Researcher: This site on peptidyl-tRNA hydrolase from Meliponini mixes glutamates with aromatic side chains, so an antibody has to accommodate negative charge and cover rings on the same surface.

The target sequence is: MKYRNKNQCGERKSNKSINPLINRRQPDPLQYVFYAILNTDLQMNQGIAAANIAIALMFLYNKLETNNVKCQYIDCWKRNGQRIIILKGYDHKHLKYLQEEVKFLALGTYVVRNKWNRNGTIKVLAVFGQKEYLQEVFEGLSYLR

The starting Fv, numbered sequentially along each chain, is: VH: EVQLVESGGGLVQPGGSLRLSCAASEFTSGNDRFSWVRQAPGKGLEWVSVIYPSGSTDYADSVKGRFTISRDSSKNTLYLQMNSLRAEDTAVYYCARRDGIFPLAYWGQGTLVTVSS VL: DIQMTQPPSPLFASVGDRVTITCRASQSIGKKLAWYQQKPGKAPKLLIYKASTLQSGVPSRFSGSGSETEFTLTISSLQPDDFATYYCQQSIMLPKTFGQGTKVEIK

Modelled complex:
């Protein structure tokens, strides 16, 4: 693994670096979150579903963590509760729709398919970004229990 | 303020083709999502197609394989190519745009397509 | 596909009446529901999104409520301008289906 540039990835700016004009009116610190959306139409058993969710999140994490700019958001996520939310999607078409809905809102996405090409059915959609933006897209989906 | 103007409607025979255009007063990059929605005479609204900023598209089952949505961002124009037209495709066709994650906030005035022998 | 069901049209009402229009989804859509108003020969106009949020410029006599599968559009005091057809639409997944519409007509 190549040495990561510490100035881009390992440092979160303190509240003191925030513009003083808006400092008193800032909401709570930004919350970064991983979402995983499971394709329930495939009727995977618990073990297979868990493994595919883990794969999706691990690949997304690595993709972001090794990015020179986006790794800083992973560092923030690590310090701010490491939140992961796992939801049910209806089927492949629904997950593809959700992927399009988050494409320009998310900091990153990753999909696990039943085949390694784009023709494969999506098993899991993983998404990382600011909870405030992403929750509007995923509102209404049931939690995985 | 966003304005949408459809054109290209008219009378066409079954099996024919027609291309609709939708001129937008402005395109904003990033999150613009355009849809076609149609309304048969005396009937309700039916979603037809969407194009995303990415270029990805999707279609209602009733038109899949026959209709193609596209856009030309340099001309601020959305298109709907309609092939193999059927009588049941007779409708007023609206183009509509989302504003971010909100539903269809901006609508054109519509253009009538009549498919008749 | 998610089916959106509205009660049979027309709904007859008088100016000043409280009018309630319902919409039911065939499966849960959370609060991903919009209401549109359409007058003859005109394009639909967005009234409400996220089940209960009024679009800018919409009179406060319009309100929306509900979640999951059952939703309501209410006009607190019907005005002459409110005689129109009202459609609900779900936006949780494609195709973004509409209800068949409920026409509000003068009694």
């Amino acid at each position: 693994m190549k040495y990561r540039n510490k100035n881009q990835c390992g440092e979160r700016k303190s509240n003191k670096s925030i513009n003083p004009l808006i400092n008193r009116r800032q909401p709570d610190p930004l919350q970064y979150v991983f979402y995983a959306i499971l394709n329930t139409d495939l009727q995977m058993n618990q073990g297979i579903a868990a493994a595919n969710i883990a794969i999706a999140l691990m690949f997304l994490y690595n993709k972001l963590e090794t990015n020179n700019v986006k790794c800083q958001y992973i560092d923030c996520w690590k310090r701010n509760g490491q939140r992961i939310i796992i939801l049910k999607g209806y089927d492949h078409k629904h997950l593809k729709y959700l992927q399009e809905e988050v494409k320009f809102l998310a900091l990153g996405t990753y999909v696990v398919r039943n085949k390694w090409n784009r023709n494969g059915t999506i098993k899991v959609l993983a998404v990382f970004g600011q909870k405030e933006y992403l929750q509007e897209v995923f509102e209404g989906l049931s939690y995985l229990r | 303020e966003v304005q949408l103007v459809e054109s290209g409607g008219g009378l066409v025979q079954p099996g024919g083709s027609l291309r609709l255009s939708c001129a937008a007063s402005e395109f904003t990059s990033g999150n613009d999502r355009f849809s076609w929605v149609r309304q048969a005479p005396g009937k309700g609204l039916e979603w037809v197609s969407v194009i995303y900023p990415s270029g990805s598209t999707d279609y209602a089952d009733s038109v899949k394989g026959r209709f193609t949505i596209s856009r030309d961002s340099s001309k601020n124009t959305l298109y709907l190519q309609m092939n193999s037209l059927r009588a049941e495709d007779t409708a007023v066709y609206y183009c509509a745009r989302r504003d971010g994650i909100f539903p269809l906030a901006y609508w054109g005035q519509g253009t009538l397509v009549t498919v008749s022998s | 596909d998610i089916q959106m069901t509205q009660p049979p049209s027309p709904l007859f009402a008088s100016v000043g009446d409280r009018v309630t229009i319902t919409c039911r989804a065939s499966q849960s859509i959370g609060k991903k529901l919009a209401w549109y108003q359409q007058k003859p020969g005109k394009a639909p106009k967005l009234l409400i999104y996220k089940a209960s949020t009024l679009q800018s410029g919409v009179p406060s006599r319009f309100s929306g409520s509900g979640s999951e599968t059952e939703f309501t559009l209410t006009i607190s005091s019907l005005q002459p301008d409110d005689f129109a057809t009202y459609y609900c639409q779900q936006s949780i997944m494609l195709p973004k289906t509409f209800g068949q519409g409920t026409k509000v007509e003068i009694k």

Modeller: Every structure here is computed, and each verdict on binding reflects a prediction model's assessment of the interface, not a measurement.

Researcher: Heavy-chain Ser54, in CDR-H2, hydrogen-bonds to target Glu100 and rests against Lys103. What happens with Ser54 to Asn?

Modeller: The calculation disfavors it, and the starting design remains the incumbent. No reliable pose emerges, so I can only suggest that the larger amide fits poorly where a small hydroxyl meets the carboxylate.

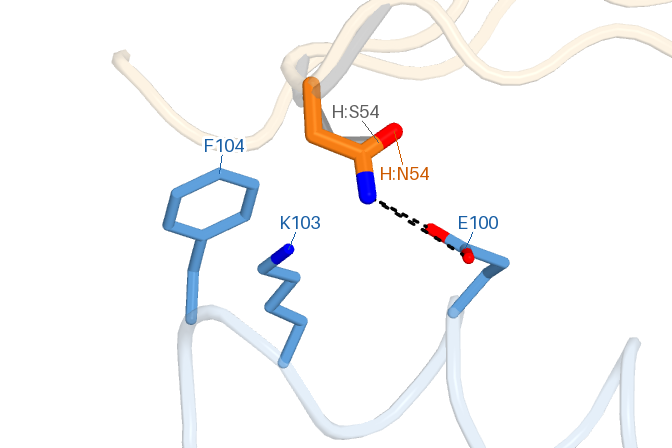
Heavy-chain Ser54 to Asn beside target Glu100, Lys103 and Phe104, with the old side chain gray, the new one orange and target residues blue. Throughout, dashed lines are the polar contacts of just the one model drawn; some don't hold up in repeat predictions, and the text doesn't count them.

Researcher: Heavy-chain Phe34, in CDR-H1, has no consistent contact with the target. How about Phe34 to Tyr?

Modeller: That design is more likely to bind, by the model, and becomes the incumbent. Tyr34 makes no lasting contact either. Elsewhere, light-chain Ser28 gains a backbone hydrogen bond to target Tyr90, and light-chain Lys32 trades packing against target Glu139 for a bond to its backbone. The effect is presumably indirect.

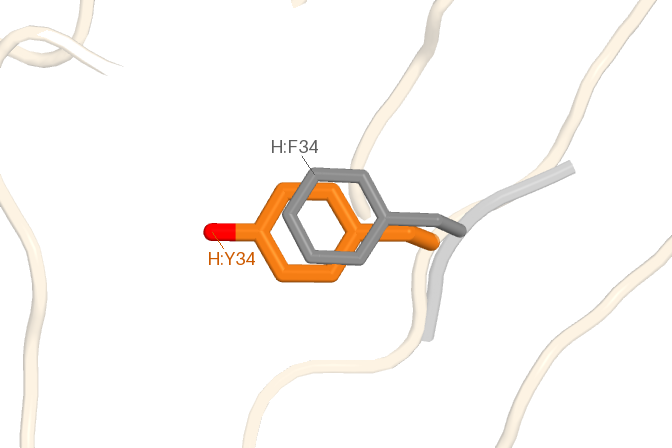
Heavy-chain Phe34 to Tyr, with no target residue near enough to show.

Researcher: Light-chain Ile92, in CDR-L3, lies against target Gly140 and Leu141. And Ile92 to Phe?

Modeller: It is favored by the calculation and carried forward. The ring keeps those neighbors and also reaches target Tyr90 and His94, probably because its broad face spans more of the patch. Light-chain Gln27 takes over from Ser28 in hydrogen-bonding to Tyr90.

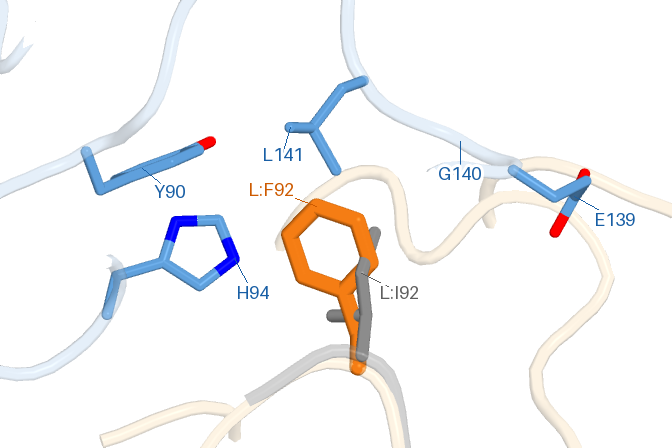
Light-chain Ile92 to Phe among target Tyr90, His94, Gly140 and Leu141.

Researcher: Now combine heavy-chain Asn31 to Glu and Ser56 to Asn with light-chain Lys31 to Glu and Phe92 to Leu. Asn31 grazes target Phe104, Ser56 hydrogen-bonds to Glu100, Lys31 makes a backbone bond to Glu139, and Phe92 covers its patch.

Modeller: The model makes this far less likely to bind. Heavy-chain Glu31 meets target Phe104, and Asn56 keeps the Glu100 bond. But light-chain Glu31 puts negative charge beside target Glu139, and Leu92 retains only Tyr90. Repulsion and lost coverage are both plausible causes, though they cannot be separated.

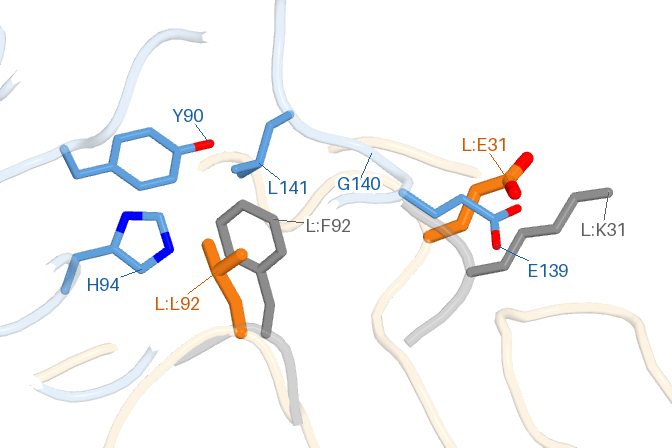
Light-chain Phe92 to Leu and Lys31 to Glu near target Tyr90, His94, Glu139 and Leu141.

Researcher: Take heavy-chain Asn31 to Val, Pro53 to Thr and Ile101 to Arg, plus light-chain Phe92 to Met. Pro53, like Asn31, sits by target Phe104, while Ile101 touches Glu136.

Modeller: It is strongly disfavored by the calculation. Val31 and Thr53 stay by Phe104, and Arg101 forms a salt bridge with target Glu136. However, Met92 gives up target Tyr90, light-chain Lys31 loses its Glu139 bond, and Lys32 loses its bond to the Glu136 backbone. The new ion pair may not compensate, but no single mutation can be blamed.

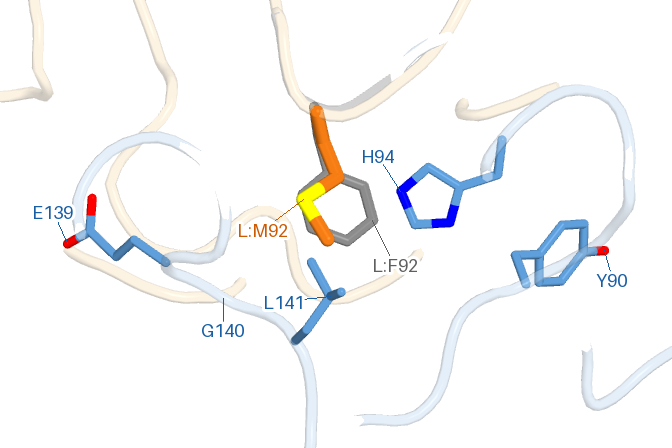
Light-chain Phe92 to Met beside target Tyr90, His94, Gly140 and Leu141.

Researcher: Heavy-chain Gly100, in CDR-H3, makes no stable contact. What does Gly100 to Phe do?

Modeller: The calculation is essentially indifferent, so the incumbent stays. The ring finds no regular partner, which may be why it adds nothing here.

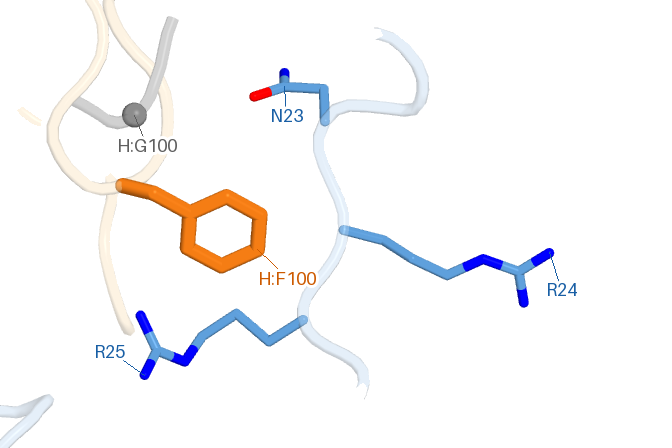
Heavy-chain Gly100 to Phe, with target Asn23, Arg24 and Arg25.

Researcher: Light-chain Lys32, in CDR-L1, hydrogen-bonds to the backbone of target Glu136, Val137 and Glu139. What about Lys32 to Glu?

Modeller: Binding becomes much less likely, by the model, which cannot place the antibody with confidence. Lysine can donate hydrogen bonds to backbone carbonyls where a helix ends. A carboxylate cannot, and is probably also repelled by the surrounding glutamates.

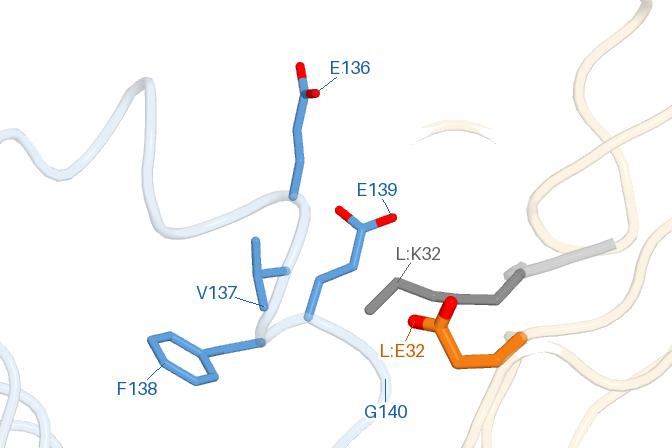
Light-chain Lys32 to Glu beside target Glu136, Val137 and Glu139.

Researcher: Light-chain Ile29 only brushes target Glu139. Does Ile29 to Val matter?

Modeller: It is about as likely to bind, by the model, and is not kept. Valine is just as marginal a contact, so the missing carbon seems unimportant.

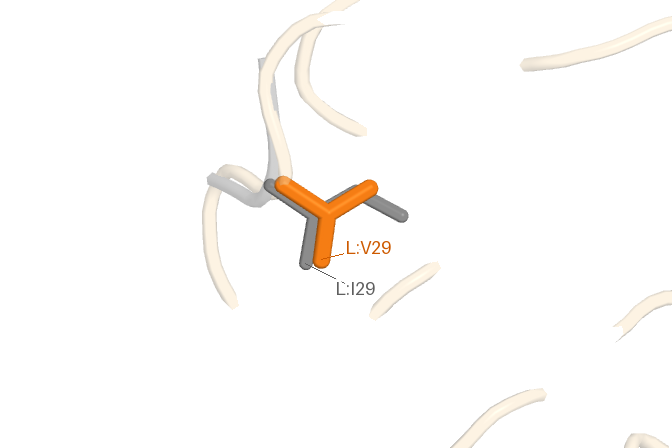
Light-chain Ile29 to Val, with no target residue within drawing distance.

Researcher: Consider heavy-chain Tyr52 to Trp, Gly100 to Phe and Leu104 to Phe, with light-chain Lys96 to His. Tyr52 leans on target Glu100 and Lys96 on Tyr97, while the others have no settled contact.

Modeller: The calculation favors this design, and all its mutations enter the incumbent. Trp52 keeps target Glu100, extends to Tyr97 and hydrogen-bonds to Glu101, as an indole NH can. His96 adds a hydrogen bond to target Tyr97. Heavy-chain Phe100 now nestles against target Leu21, Leu105, Glu136 and Val137, while heavy-chain Phe104 stays out of contact. Phe100 was neutral alone, so its placement apparently depends on its companions, and the credit belongs to the group.

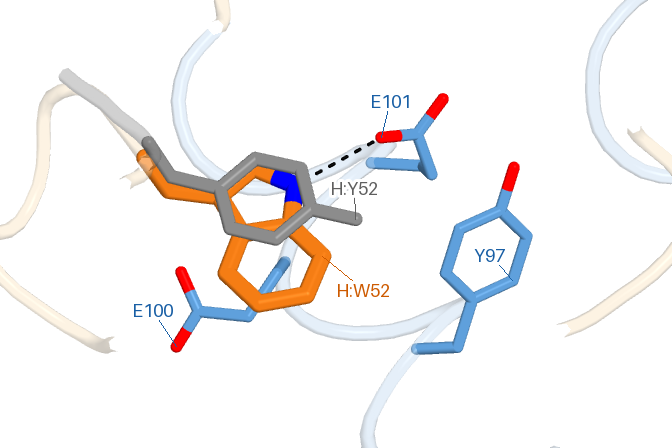
Heavy-chain Tyr52 to Trp beside target Tyr97, Glu100 and Glu101.

Researcher: In this incumbent, light-chain Lys32 has a salt bridge with target Glu139 as well as its backbone bonds. How does Lys32 to Tyr fare?

Modeller: It is heavily disfavored by the calculation. Tyrosine bonds to the target Val137 backbone and touches Gly140, but the other bonds and the salt bridge disappear, as does light-chain Lys31's bond to Glu139. A neutral hydroxyl seems a poor substitute for an ammonium group.

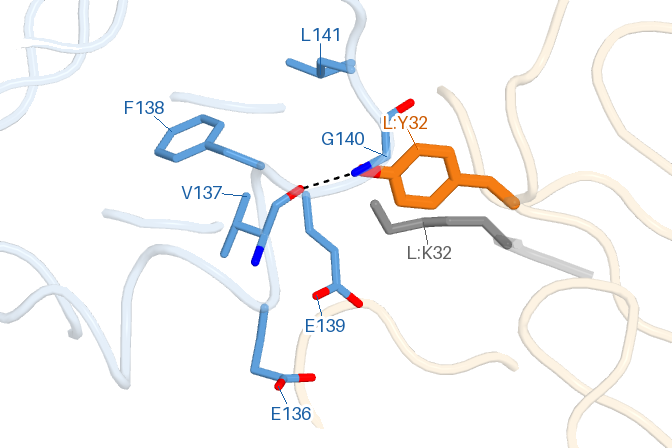
Light-chain Lys32 to Tyr near target Glu136, Val137, Glu139 and Gly140.

Researcher: Light-chain Ser28 now just skims target Tyr90. And Ser28 to Thr?

Modeller: The calculation has no real preference, so serine stays. Threonine skims the same ring, and its extra methyl apparently finds little to do.

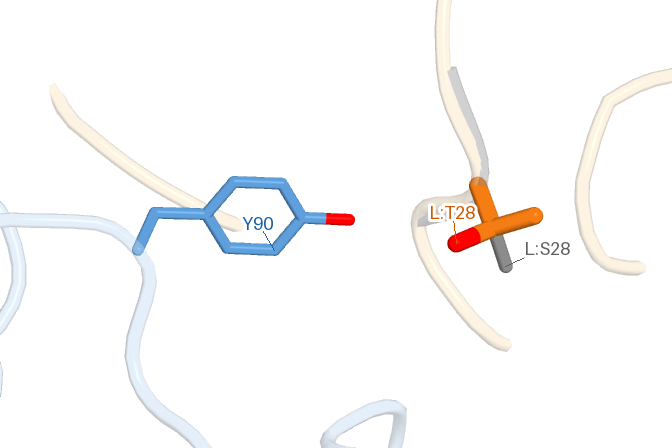
Light-chain Ser28 to Thr beside target Tyr90.

Researcher: Try heavy-chain Trp52 to His with light-chain Gln27 to Ile, Phe92 to Gln and Met93 to Trp. Trp52 contacts target Tyr97, Glu100 and Glu101, Gln27 bonds to Tyr90, and Phe92 and Met93 both touch Tyr90 and His94.

Modeller: By the model, that is far less likely to bind. His52 retains only target Glu100, Ile27 touches Tyr90 without bonding, and Trp93 sits against Asp91 and His94. Gln92 exchanges the ring's packing for a bond to the target Glu139 backbone. Reduced aromatic coverage at heavy-chain 52 and light-chain 92 could contribute, though neither is isolated.

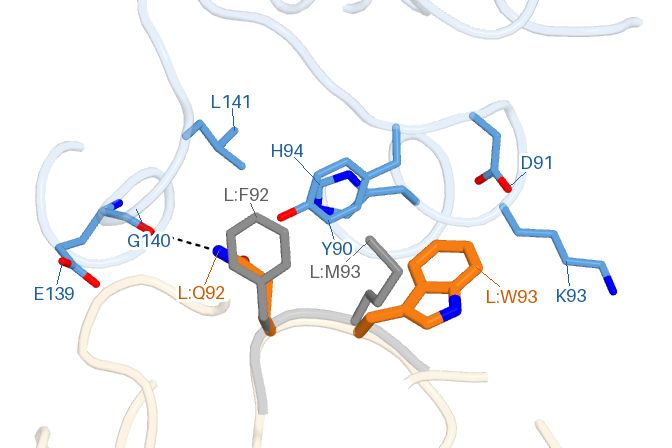
Light-chain Phe92 to Gln and Met93 to Trp near target Tyr90, Asp91, His94 and Glu139.

Researcher: What about heavy-chain Gly30 to Lys with light-chain Ser91 to Asn, Phe92 to Ser and Leu94 to Pro? Gly30 grazes target Phe104, Ser91 makes a backbone bond to Tyr97, Leu94 rests on Tyr97, and Phe92 spans its usual patch.

Modeller: The calculation disfavors it by a wide margin. Lys30 reaches target Phe104 and Pro94 still meets Tyr97, but Asn91 and Ser92 hardly touch that tyrosine. Light-chain Gln27 and His96 lose their hydrogen bonds too. The likely cost is a poorer fit across CDR-L3, with individual shares unknown.

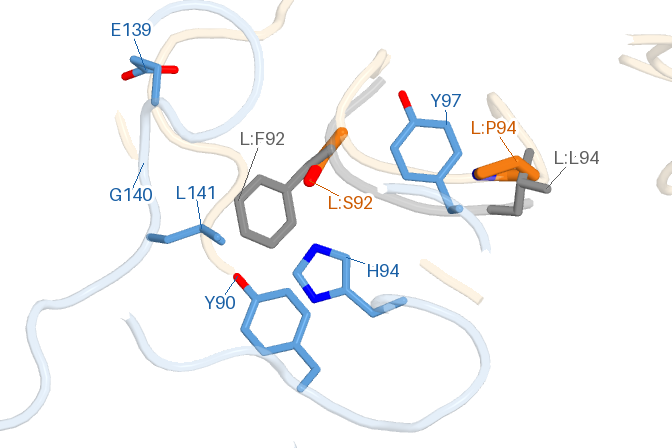
Light-chain Phe92 to Ser and Leu94 to Pro near target Tyr90, His94 and Tyr97.

Researcher: Light-chain Lys32 holds the target backbone at Glu136, Val137 and Glu139. What follows from Lys32 to Ser?

Modeller: This design is much less likely to bind, by the model. Serine makes no persistent contact, and the pose moves, with light-chain Lys50 picking up a salt bridge to target Glu139. Since glutamate and tyrosine also fare badly, the position probably needs both reach and positive charge.

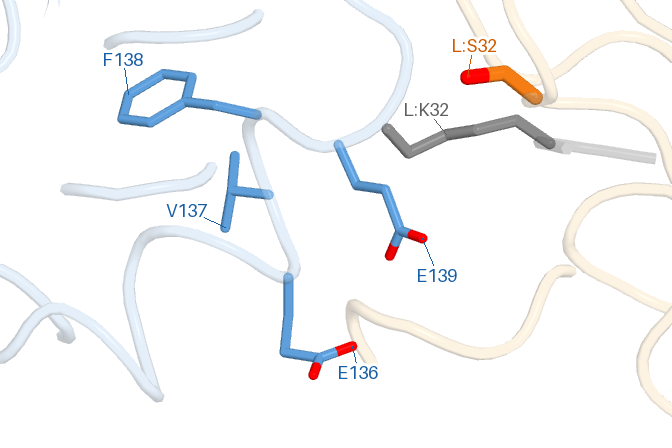
Light-chain Lys32 to Ser beside target Glu136, Val137 and Glu139.

Researcher: Light-chain Gly30 lies at the fringe of target Glu139 and Gly140. How about Gly30 to Tyr?

Modeller: It is sharply disfavored by the calculation. The ring does settle against both, but light-chain Lys31 loses its bond to target Glu139, and heavy-chain Trp52 its bond to Glu101. Bulk here may displace the antibody, or the loop may need glycine's flexibility.

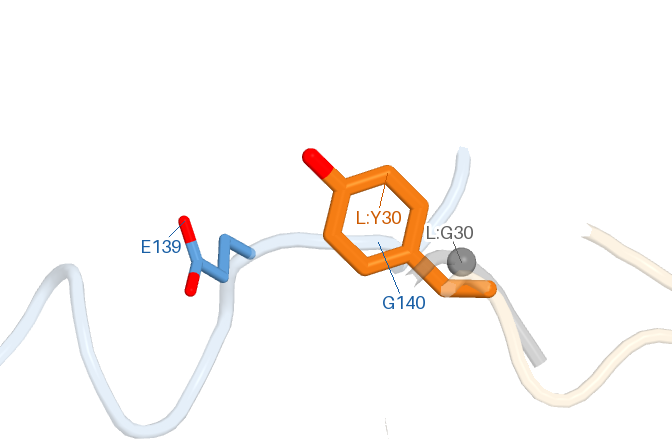
Light-chain Gly30 to Tyr beside target Glu139 and Gly140.

Researcher: Which design comes out best overall?

Modeller: The incumbent, carrying heavy-chain Tyr34, Trp52, Phe100 and Phe104 with light-chain Phe92 and His96. It is far more likely to bind than the start, by the model, and its predicted interface is confident.

Its sequence is: VH: EVQLVESGGGLVQPGGSLRLSCAASEFTSGNDRYSWVRQAPGKGLEWVSVIWPSGSTDYADSVKGRFTISRDSSKNTLYLQMNSLRAEDTAVYYCARRDFIFPFAYWGQGTLVTVSS VL: DIQMTQPPSPLFASVGDRVTITCRASQSIGKKLAWYQQKPGKAPKLLIYKASTLQSGVPSRFSGSGSETEFTLTISSLQPDDFATYYCQQSFMLPHTFGQGTKVEIK

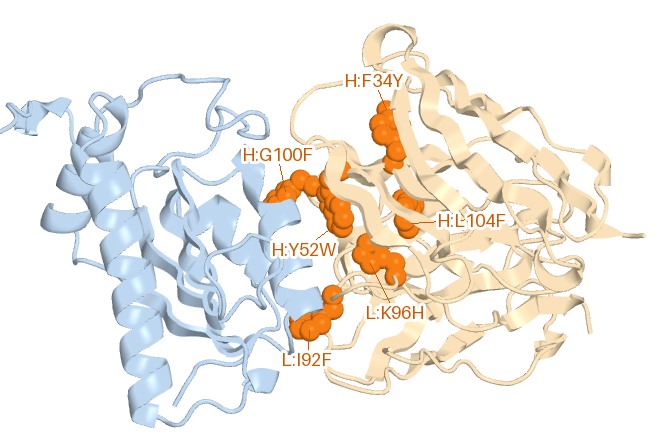
The final complex, with the target pale blue, the antibody pale orange and side chains that differ from the start as orange spheres.

Researcher: So what does this target want from a binder?

Modeller: The predictions favor positive charge and hydrogen-bond donors facing its glutamates. The clearest case is light-chain Lys32, at the target backbone around Glu136 to Glu139. Light-chain Lys50 pairs with target Glu136, and heavy-chain Arg33 and Arg98 with Glu101, though these are never varied. Heavy-chain Ser54 and Ser56 offer small hydroxyls to target Glu100.

They also favor well-placed rings, especially light-chain Phe92 across target Tyr90, His94, Gly140 and Leu141. Heavy-chain Trp52 and light-chain His96 at target Tyr97, and heavy-chain Phe100 by target Leu21 and Leu105, are supported only as part of a set. Heavy-chain Tyr34 seems to help indirectly.

The predictions argue against replacing light-chain Lys32, placing acids near target Glu139, adding bulk at light-chain Gly30 or heavy-chain Ser54 and, more tentatively, giving up the ring at light-chain 92.